# Editing an antibody Fv against an SH3 domain-containing protein

The target is an SH3 domain-containing protein from Anaerolineae.

Target sequence: MPVYEISNPLSSNLSLRTGPNVIFGRIASLAPGLKGKGDFIMTYQSPLVVEEIQRAQAGDQWMHVTELNGAPADGWMAIKHLGRAYLAYTQSTDADLTVSFGVDLEGYQPIALTGILKPK

Starting Fv, numbered sequentially along each chain: VH: QVQLQQSGSEMARPGASVKLPCKASGDDLNGLIFHWVKQRHGHGPEWIGNIIYAYGHTNYAEKFKNKVTLTVDRSSRTVYMHLSRLTSEDSAVYYCTRSEFEPPRFYWGQGTSLTVSS VL: DILMTQTPLSLPVSLGDQASISCRSSQNFLVPGAVNELEWYLQRPGQSPKLLIYKASNRESGVPDRFSGSGSGTDFTLKISRVEAEDLGIYYCFQSLGNTYTFGGGTKLEIK

Structure prediction before any mutation:
Amino acid sequence: MPVYEISNPLSSNLSLRTGPNVIFGRIASLAPGLKGKGDFIMTYQSPLVVEEIQRAQAGDQWMHVTELNGAPADGWMAIKHLGRAYLAYTQSTDADLTVSFGVDLEGYQPIALTGILKPK
Amino acid sequence: QVQLQQSGSEMARPGASVKLPCKASGDDLNGLIFHWVKQRHGHGPEWIGNIIYAYGHTNYAEKFKNKVTLTVDRSSRTVYMHLSRLTSEDSAVYYCTRSEFEPPRFYWGQGTSLTVSS
Amino acid sequence: DILMTQTPLSLPVSLGDQASISCRSSQNFLVPGAVNELEWYLQRPGQSPKLLIYKASNRESGVPDRFSGSGSGTDFTLKISRVEAEDLGIYYCFQSLGNTYTFGGGTKLEIK
């Protein structure tokens, strides 16, 4: 699964919410300069309308957060909302990668090899 | 900067309904949440509820769920608080406030004085 | 809804005294790394409430440094190191975490 490193680049707090929109309640916040981790980015591809009320704008993005300031977390933070940027992130290389390659020499059995690259 | 304009005073009869405006001027309102606060003379303020301007989504304090409805009129850039089944206990100053989505820091209007009398 | 309980209801002081006002919430919202969404307001007679402290401990611009806020979780305190005449009025705490927000019941700071 992808692992995202997250940080608050703003001078204000960023809210951790129970769901991926401002309509969901705030349960914690990430102070300026503190870091965390996430595992999934949800992007709205079109406006979300529920019961004739628009709930999201196309291009809004939300991070599922799994860690705040070294502690476990389970919630959502805004990356982009209504044209404004909030949470910063990078995809971590800490996750193991599986690589596959093959050697197929004429006259020999083909060999398929799988390796695991560990992050440094 | 967004400025909030409320009516100065409003009058209504018991049993009627009233619609209090909060007109916003300034830049883009879609990043704002509007809140309403009631304060009766001699009492502390009470948070009534809020509405997300861009979405029309509302939250209400339990005490006000069956008394208040908040709406947005985007064409007039006005948030309305609708009060129903008025009694003398609804006589109060009603403040319109707004906050940004992050952080929820409040800017206050001047308040509307509502008087409910026969 | 979250209840916010202020104590005392009335706090008589002499000018120059230290004052301490308490606010307790019925629910703890903190996770590690969290910041409290608690504000303190002063309301003088005939005026709307005026913000003094936000995020439990940060002074609003123009607020004298004799005001300080502290606390986390469920218990919060506003202190005034040396009360001046302009500090008299009613103080309210206000919480804005969660879906619904709540004022405390108020503490009147008044002359003995």
């Amino acid at each position: 699964m992808p692992v995202y490193e997250i940080s608050n680049p703003l001078s204000s707090n960023l809210s951790l919410r129970t769901g991926p929109n401002v309509i969901f309640g705030r349960i914690a916040s990430l102070a300026p300069g503190l870091k965390g981790k996430g595992d999934f980015i949800m992007t709205y591809q079109s406006p979300l309308v529920v019961e004739e009320i628009q709930r999201a704008q196309a291009g809004d993005q939300w991070m599922h957060v799994t860690e705040l300031n070294g502690a476990p977390a389970d919630g959502w933070m805004a990356i982009k909302h209504l044209g404004r940027a909030y949470l910063a992130y990078t995809q971590s290389t800490d996750a193991d990668l599986t690589v596959s390659f093959g050697v197929d020499l004429e006259g020999y059995q083909p060999i398929a090899l799988t390796g695991i690259l560990k992050p440094k | 900067q967004v400025q909030l304009q409320q009516s100065g005073s409003e009058m209504a009869r018991p049993g009627a309904s009233v619609k209090l405006p909060c007109k916003a001027s300034g830049d883009d309102l879609n990043g704002l949440i509007f809140h309403w606060v009631k304060q009766r003379h001699g009492h502390g303020p009470e948070w009534i509820g809020n509405i997300i301007y861009a979405y029309g989504h509302t939250n209400y304090a339990e005490k006000f769920k069956n008394k208040v409805t908040l709406t947005v009129d985007r064409s007039s850039r006005t948030v309305y608080m609708h009060l129903s089944r008025l009694t003398s206990e609804d006589s109060a100053v009603y403040y319109c406030t707004r906050s940004e989505f992050e952080p929820p820091r409040f800017y206050w209007g001047q308040g509307t004085s509502l008087t409910v009398s026969s | 809804d979250i209840l916010m309980t202020q104590t005392p209801l009335s706090l008589p002081v002499s000018l120059g005294d230290q004052a301490s006002i308490s606010c307790r919430s019925s629910q703890n919202f903190l996770v590690p790394g969290a910041v409290n969404e608690l504000e303190w307001y002063l309301q003088r007679p005939g005026q709307s409430p005026k913000l003094l402290i936000y995020k439990a401990s940060n002074r609003e611009s123009g607020v004298p440094d004799r005001f300080s806020g502290s606390g986390s979780g469920t218990d919060f305190t506003l202190k005034i190191s040396r009360v001046e005449a302009e500090d008299l009025g009613i103080y309210y705490c206000f919480q804005s975490l969660g879906n619904t927000y709540t004022f405390g019941g108020g503490t009147k700071l008044e002359i003995k």

All structures and binding outcomes here come from computation, not from measurement.

1. Q: What happens when the starting design takes VH Y55->F / VL L97->F / VL Y101->Q?
A: The result is a predicted loss, so the starting design remains the incumbent. VH Y55, in CDR-H2, lies against target Q54, R55, A56, H81 and L82 and hydrogen-bonds to H81. In CDR-L3, VL L97 rests on target R26, which VL Y101 only grazes. Phenylalanine lacks tyrosine's hydroxyl, which may cost the hydrogen bond, but the candidate cannot be placed reliably and any of the edits could be responsible.

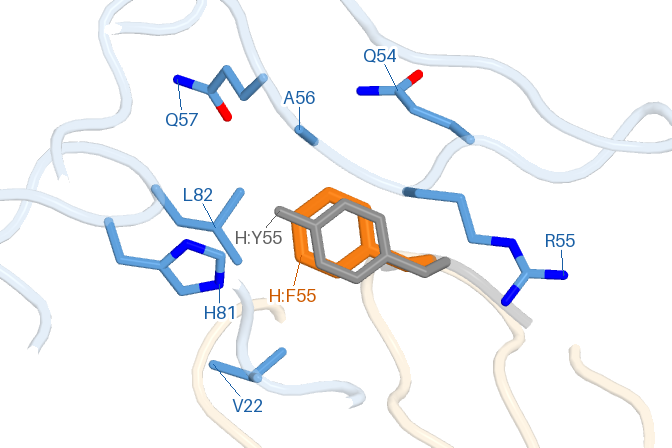
VH Y55->F overlaid on the incumbent's pose near target R55, H81 and L82, with the old side chain gray, the new one orange and target residues blue. Here and below, any dashes link polar atoms that lie close in one sampled model; the text counts only contacts that most of the models share.

2. Q: How does VH Y55->L / VH H57->A compare with the incumbent?
A: It comes out behind in the prediction and is dropped. In the incumbent's CDR-H2, VH H57 touches target I23 and hydrogen-bonds to target R55, while VH Y55 bonds to target H81. The edits remove both rings along with their polar groups. That plausibly weakens the loop's fit, although no dependable pose is available to confirm it.

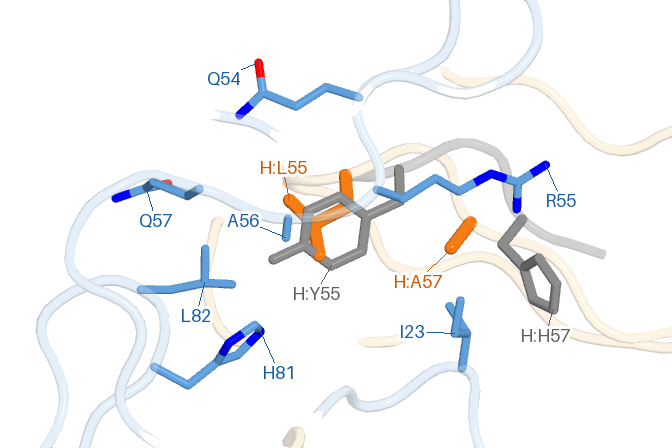
VH Y55->L / VH H57->A beside target I23, R55 and H81.

3. Q: What is the effect of VH G31->Y / VH F101->Y?
A: Predicted affinity rises, and this candidate becomes the incumbent. VH G31, in CDR-H1, has no lasting contact, whereas the tyrosine reaches target L82 and R84 and hydrogen-bonds to the L82 backbone. In CDR-H3, VH Y101 sits against target V22 and H81 just as phenylalanine does. The new CDR-H1 contacts seem the likelier cause, but neither edit is tested alone.

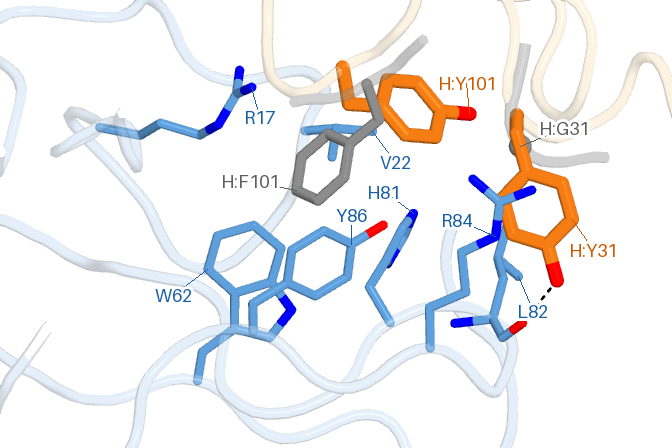
VH G31->Y / VH F101->Y with target V22, H81, L82 and R84.

4. Q: How does VH Y101->W fare?
A: It brings a large predicted loss, and tyrosine stays. VH Y101 fits against target V22 and H81, but with tryptophan the Fv has no convincing placement. As the only edit, it accounts for the loss, perhaps because the fused rings are too bulky for a site that accepts phenylalanine and tyrosine.

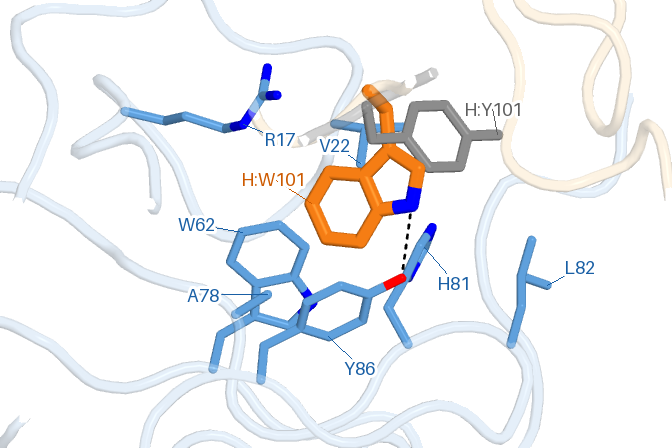
VH Y101->W among target R17, V22, W62 and H81.

5. Q: Where does VH N30->H / VL L97->K land?
A: It comes out far behind in the prediction and is set aside. VH N30 only brushes target L82, while VL L97 lies against target R26 and I27. Lysine would replace a hydrophobic contact with a positive charge beside an arginine. Repulsion is a reasonable inference, but the candidate's pose is uncertain and the VH edit may contribute.

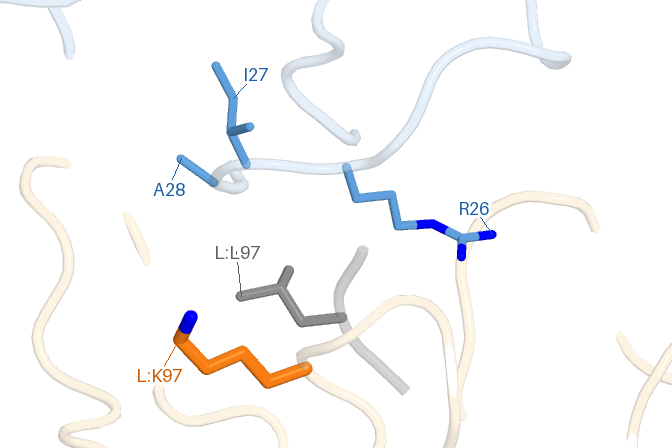
VL L97->K next to target R26, I27 and A28.

6. Q: What follows from VH Y31->L / VL E37->D?
A: Predicted affinity is about level, so the incumbent stands. Leucine at VH 31 loses the hydrogen bond to target L82 and only skims that patch. In CDR-L1, the shorter VL D37 keeps the salt bridge to target R26 but gives up packing against it and the hydrogen bond to target S29. Elsewhere, VH Y55 gains a bond to the target R55 backbone and VH E100 a salt bridge to target R84, which may offset those losses.

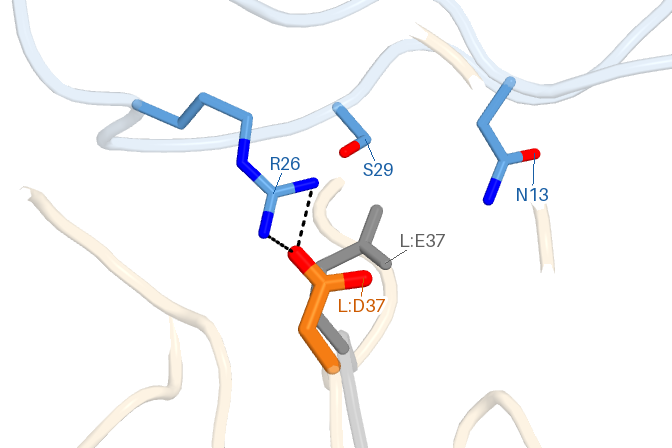
VL E37->D with target N13, R26 and S29.

7. Q: What does VH H57->Y / VH E102->F / VL A34->H do?
A: Predicted affinity falls sharply, and the candidate is discarded. VH E102, in CDR-H3, forms a salt bridge with target R17, hydrogen-bonds to the backbone and side chain of target S15, and touches target L14 and Y86. VH H57 contacts target I23, and VL A34 contacts target A28. Phenylalanine cannot replace a carboxylate's polar bonds, making it a suspect, but the combined edits and lack of a trustworthy pose leave the cause open.

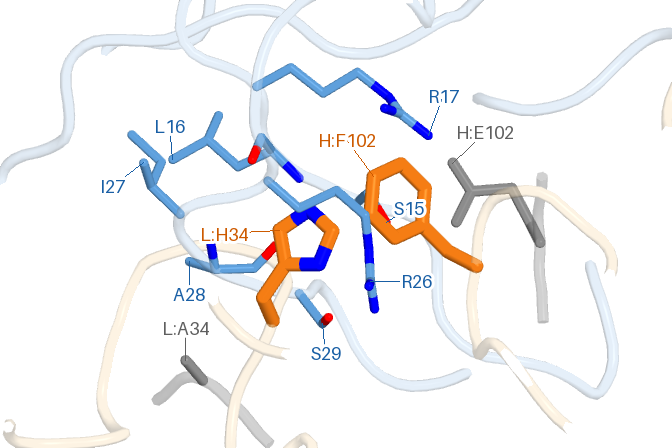
VH E102->F / VL A34->H overlaid on the incumbent's pose near target S15, R17 and A28.

8. Q: How does the prediction respond to VH H57->L / VL V35->I?
A: The pair is expected to hurt badly and is not kept. In the incumbent, VH H57 leans on target I23, and VL V35 lightly touches target N13, S29 and A31. The candidate settles into no reliable pose, and these modest contacts do not explain so large a drop.

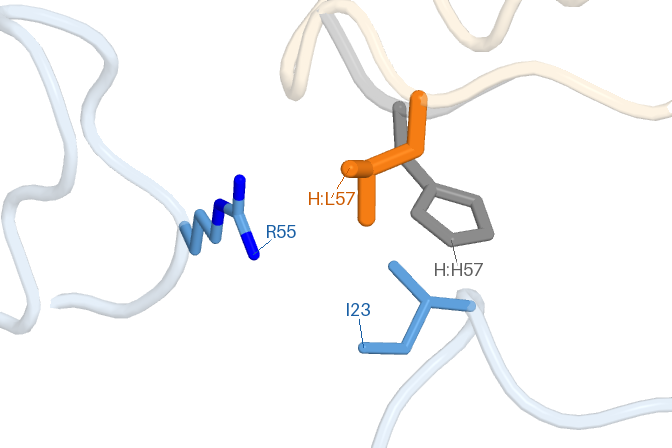
VH H57->L beside target I23 and R55.

9. Q: What comes of VL S96->D?
A: The prediction is essentially unchanged, and serine stays. Both residues hydrogen-bond to target R26 through the CDR-L3 backbone, and aspartate adds a salt bridge to it. That arginine already pairs with VL E37, so another acid may gain too little to outweigh the cost of shedding water.

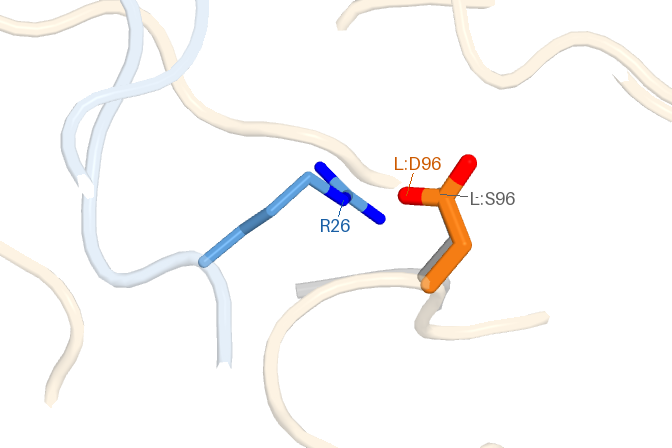
VL S96->D beside target R26.

10. Q: How does VL G33->A / VL N99->Y compare?
A: It roughly ties in the prediction and is not carried forward. In CDR-L1, VL A33 trades glycine's backbone hydrogen bond to target N69 for packing against target L68 and N69. In CDR-L3, VL Y99 keeps the bond to the target G25 backbone, adds one to target T18 and lies across target F24 and G25. Here, broader contact brings no clear predicted gain.

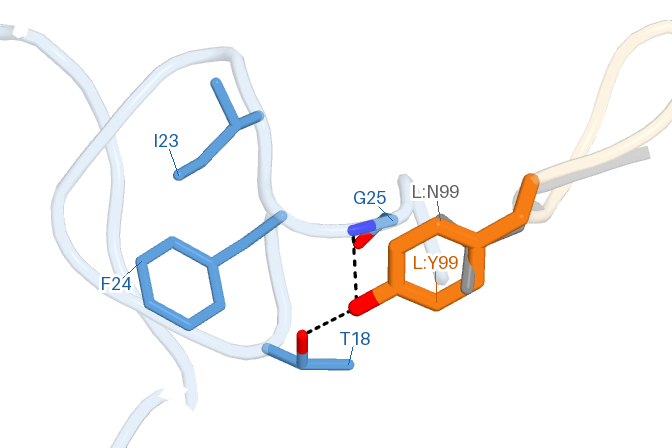
VL N99->Y with target T18, F24 and G25.

11. Q: What is the outcome of VH Y55->F / VH E102->W?
A: The predicted loss is large, and the incumbent holds. The edits remove the hydroxyl of VH Y55, which bonds to target H81, and the acid of VH E102, which engages target S15 and R17. No credible pose emerges. Lost polar bonds and added bulk could both matter, and the two edits' shares cannot be separated.

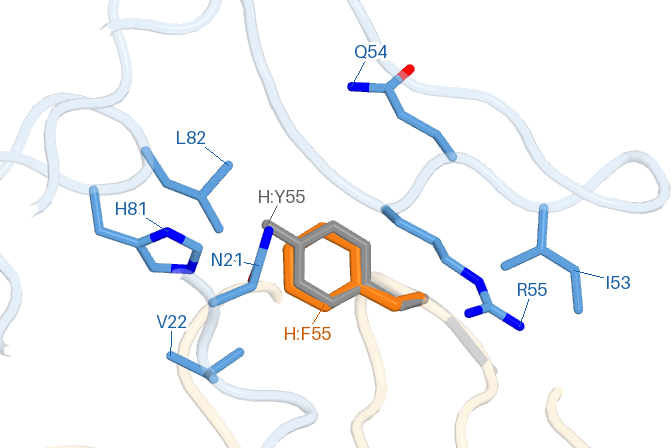
VH Y55->F overlaid on the incumbent's pose near target V22, R55 and H81.

12. Q: What happens with VH P103->D?
A: This edit is expected to help, and it joins the incumbent. The CDR-H3 proline touches target S12, while aspartate makes no persistent contact. Nearby, however, the backbone of VH Y101 gains a hydrogen bond to target R17. Replacing the rigid proline may let the loop settle more favorably.

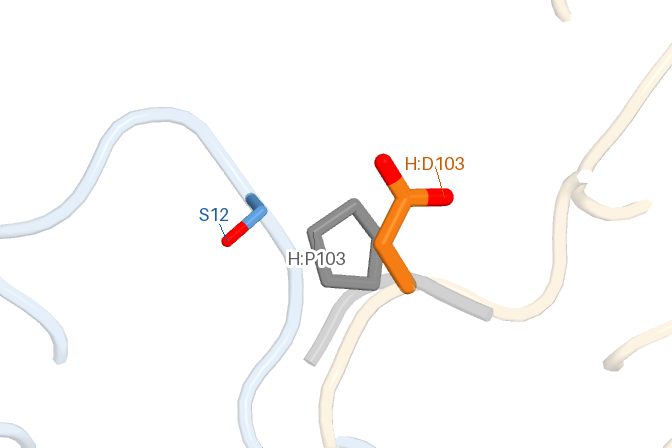
VH P103->D near target S12.

13. Q: How does VH E102->L / VL G33->E / VL N99->S fare?
A: Predicted affinity falls steeply, so none of these edits is kept. Leucine cannot reproduce the bonds from VH E102 to target S15 and R17. VL G33 only grazes target L34 and N69, and VL N99 bonds to the target G25 backbone. The candidate's placement is unresolved, but losing the CDR-H3 glutamate is an explanation that also fits candidates 7 and 11.

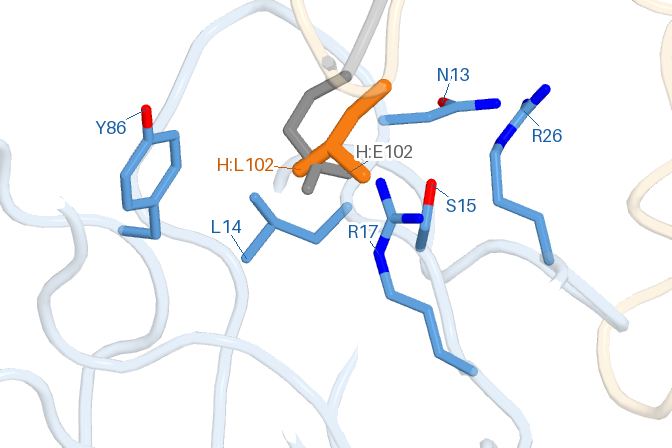
VH E102->L overlaid on the incumbent's pose near target L14, S15, R17 and Y86.

14. Q: Where does VH H57->Y / VH E100->D / VL K55->L land?
A: It comes out ahead in the prediction and becomes the incumbent. VH Y57 keeps the contact with target I23 and lies against target R55 instead of hydrogen-bonding to it. VH D100 just reaches target R84, where glutamate has no stable contact. In CDR-L2, VL L55 touches target N13 as lysine does, while elsewhere VH E102 loses its packing against target S15. No single edit can be credited, but tyrosine's acceptance at VH 57 suggests that candidate 7 suffers from its other edits.

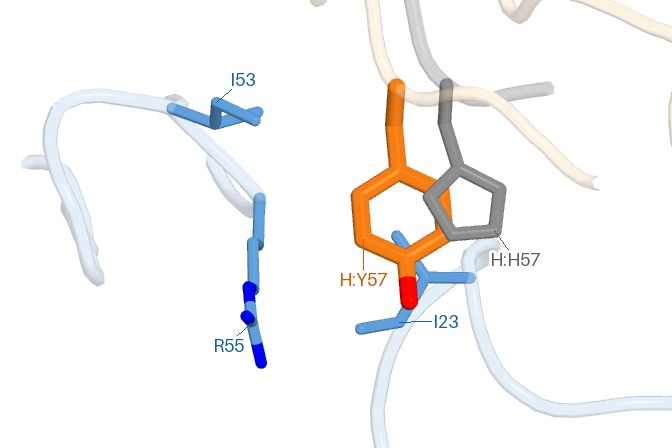
VH H57->Y with target I23, I53 and R55.

15. Q: What is the effect of VL G98->A?
A: It gives a predicted gain and is carried forward. Glycine and alanine make the same backbone-to-backbone hydrogen bond with target R26, so the contacts do not explain the difference. Alanine's more restricted backbone may steady CDR-L3.

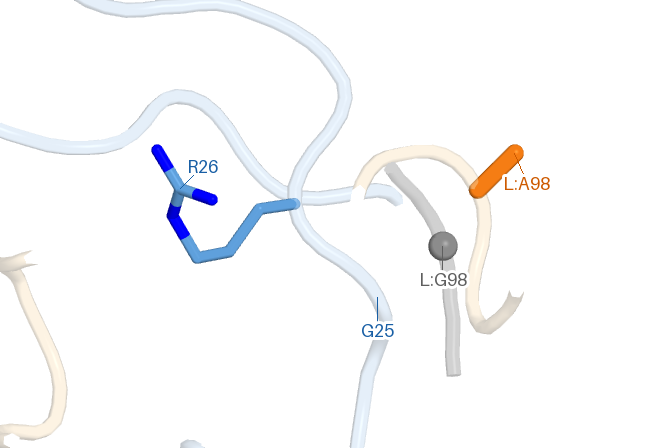
VL G98->A beside target G25 and R26.

Candidate 15 is the best overall, far ahead of the start in the prediction and with a confidently modelled interface. It carries VH G31->Y / H57->Y / E100->D / F101->Y / P103->D and VL K55->L / G98->A.

Final sequences: VH: QVQLQQSGSEMARPGASVKLPCKASGDDLNYLIFHWVKQRHGHGPEWIGNIIYAYGYTNYAEKFKNKVTLTVDRSSRTVYMHLSRLTSEDSAVYYCTRSDYEDPRFYWGQGTSLTVSS VL: DILMTQTPLSLPVSLGDQASISCRSSQNFLVPGAVNELEWYLQRPGQSPKLLIYLASNRESGVPDRFSGSGSGTDFTLKISRVEAEDLGIYYCFQSLANTYTFGGGTKLEIK

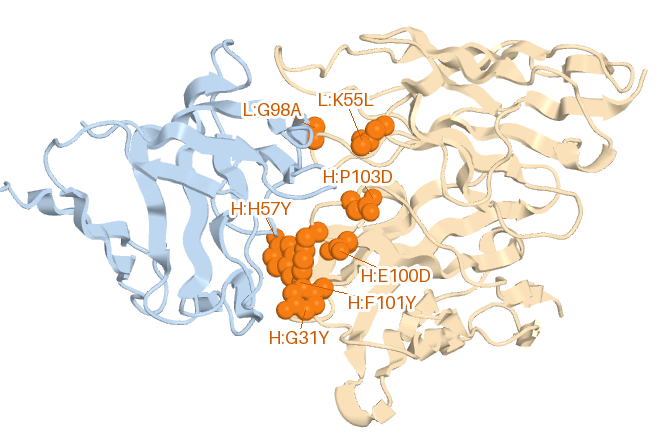
The final complex, with the target pale blue, the binder pale orange and side chains that differ from the start as orange spheres.

Against this target, the predictions favor tyrosines at VH 31, 55, 57 and 101, covering target V22, I23, R55, H81, L82 and R84. They also favor glutamate at VH 102, facing target S15 and R17. Every candidate replacing VH Y55 or E102 falls behind, though always with other edits present. At VH 103, aspartate is preferred to proline.

On VL, the favored design surrounds target R26 with an acid at 37, leucine at 97 and the backbone of alanine at 98, while another acid at 96 adds no clear benefit. The predictions argue most directly against tryptophan at VH 101 and, less certainly, against lysine at VL 97, alanine or leucine at VH 57, and hydrophobic replacements at VH 55 and 102.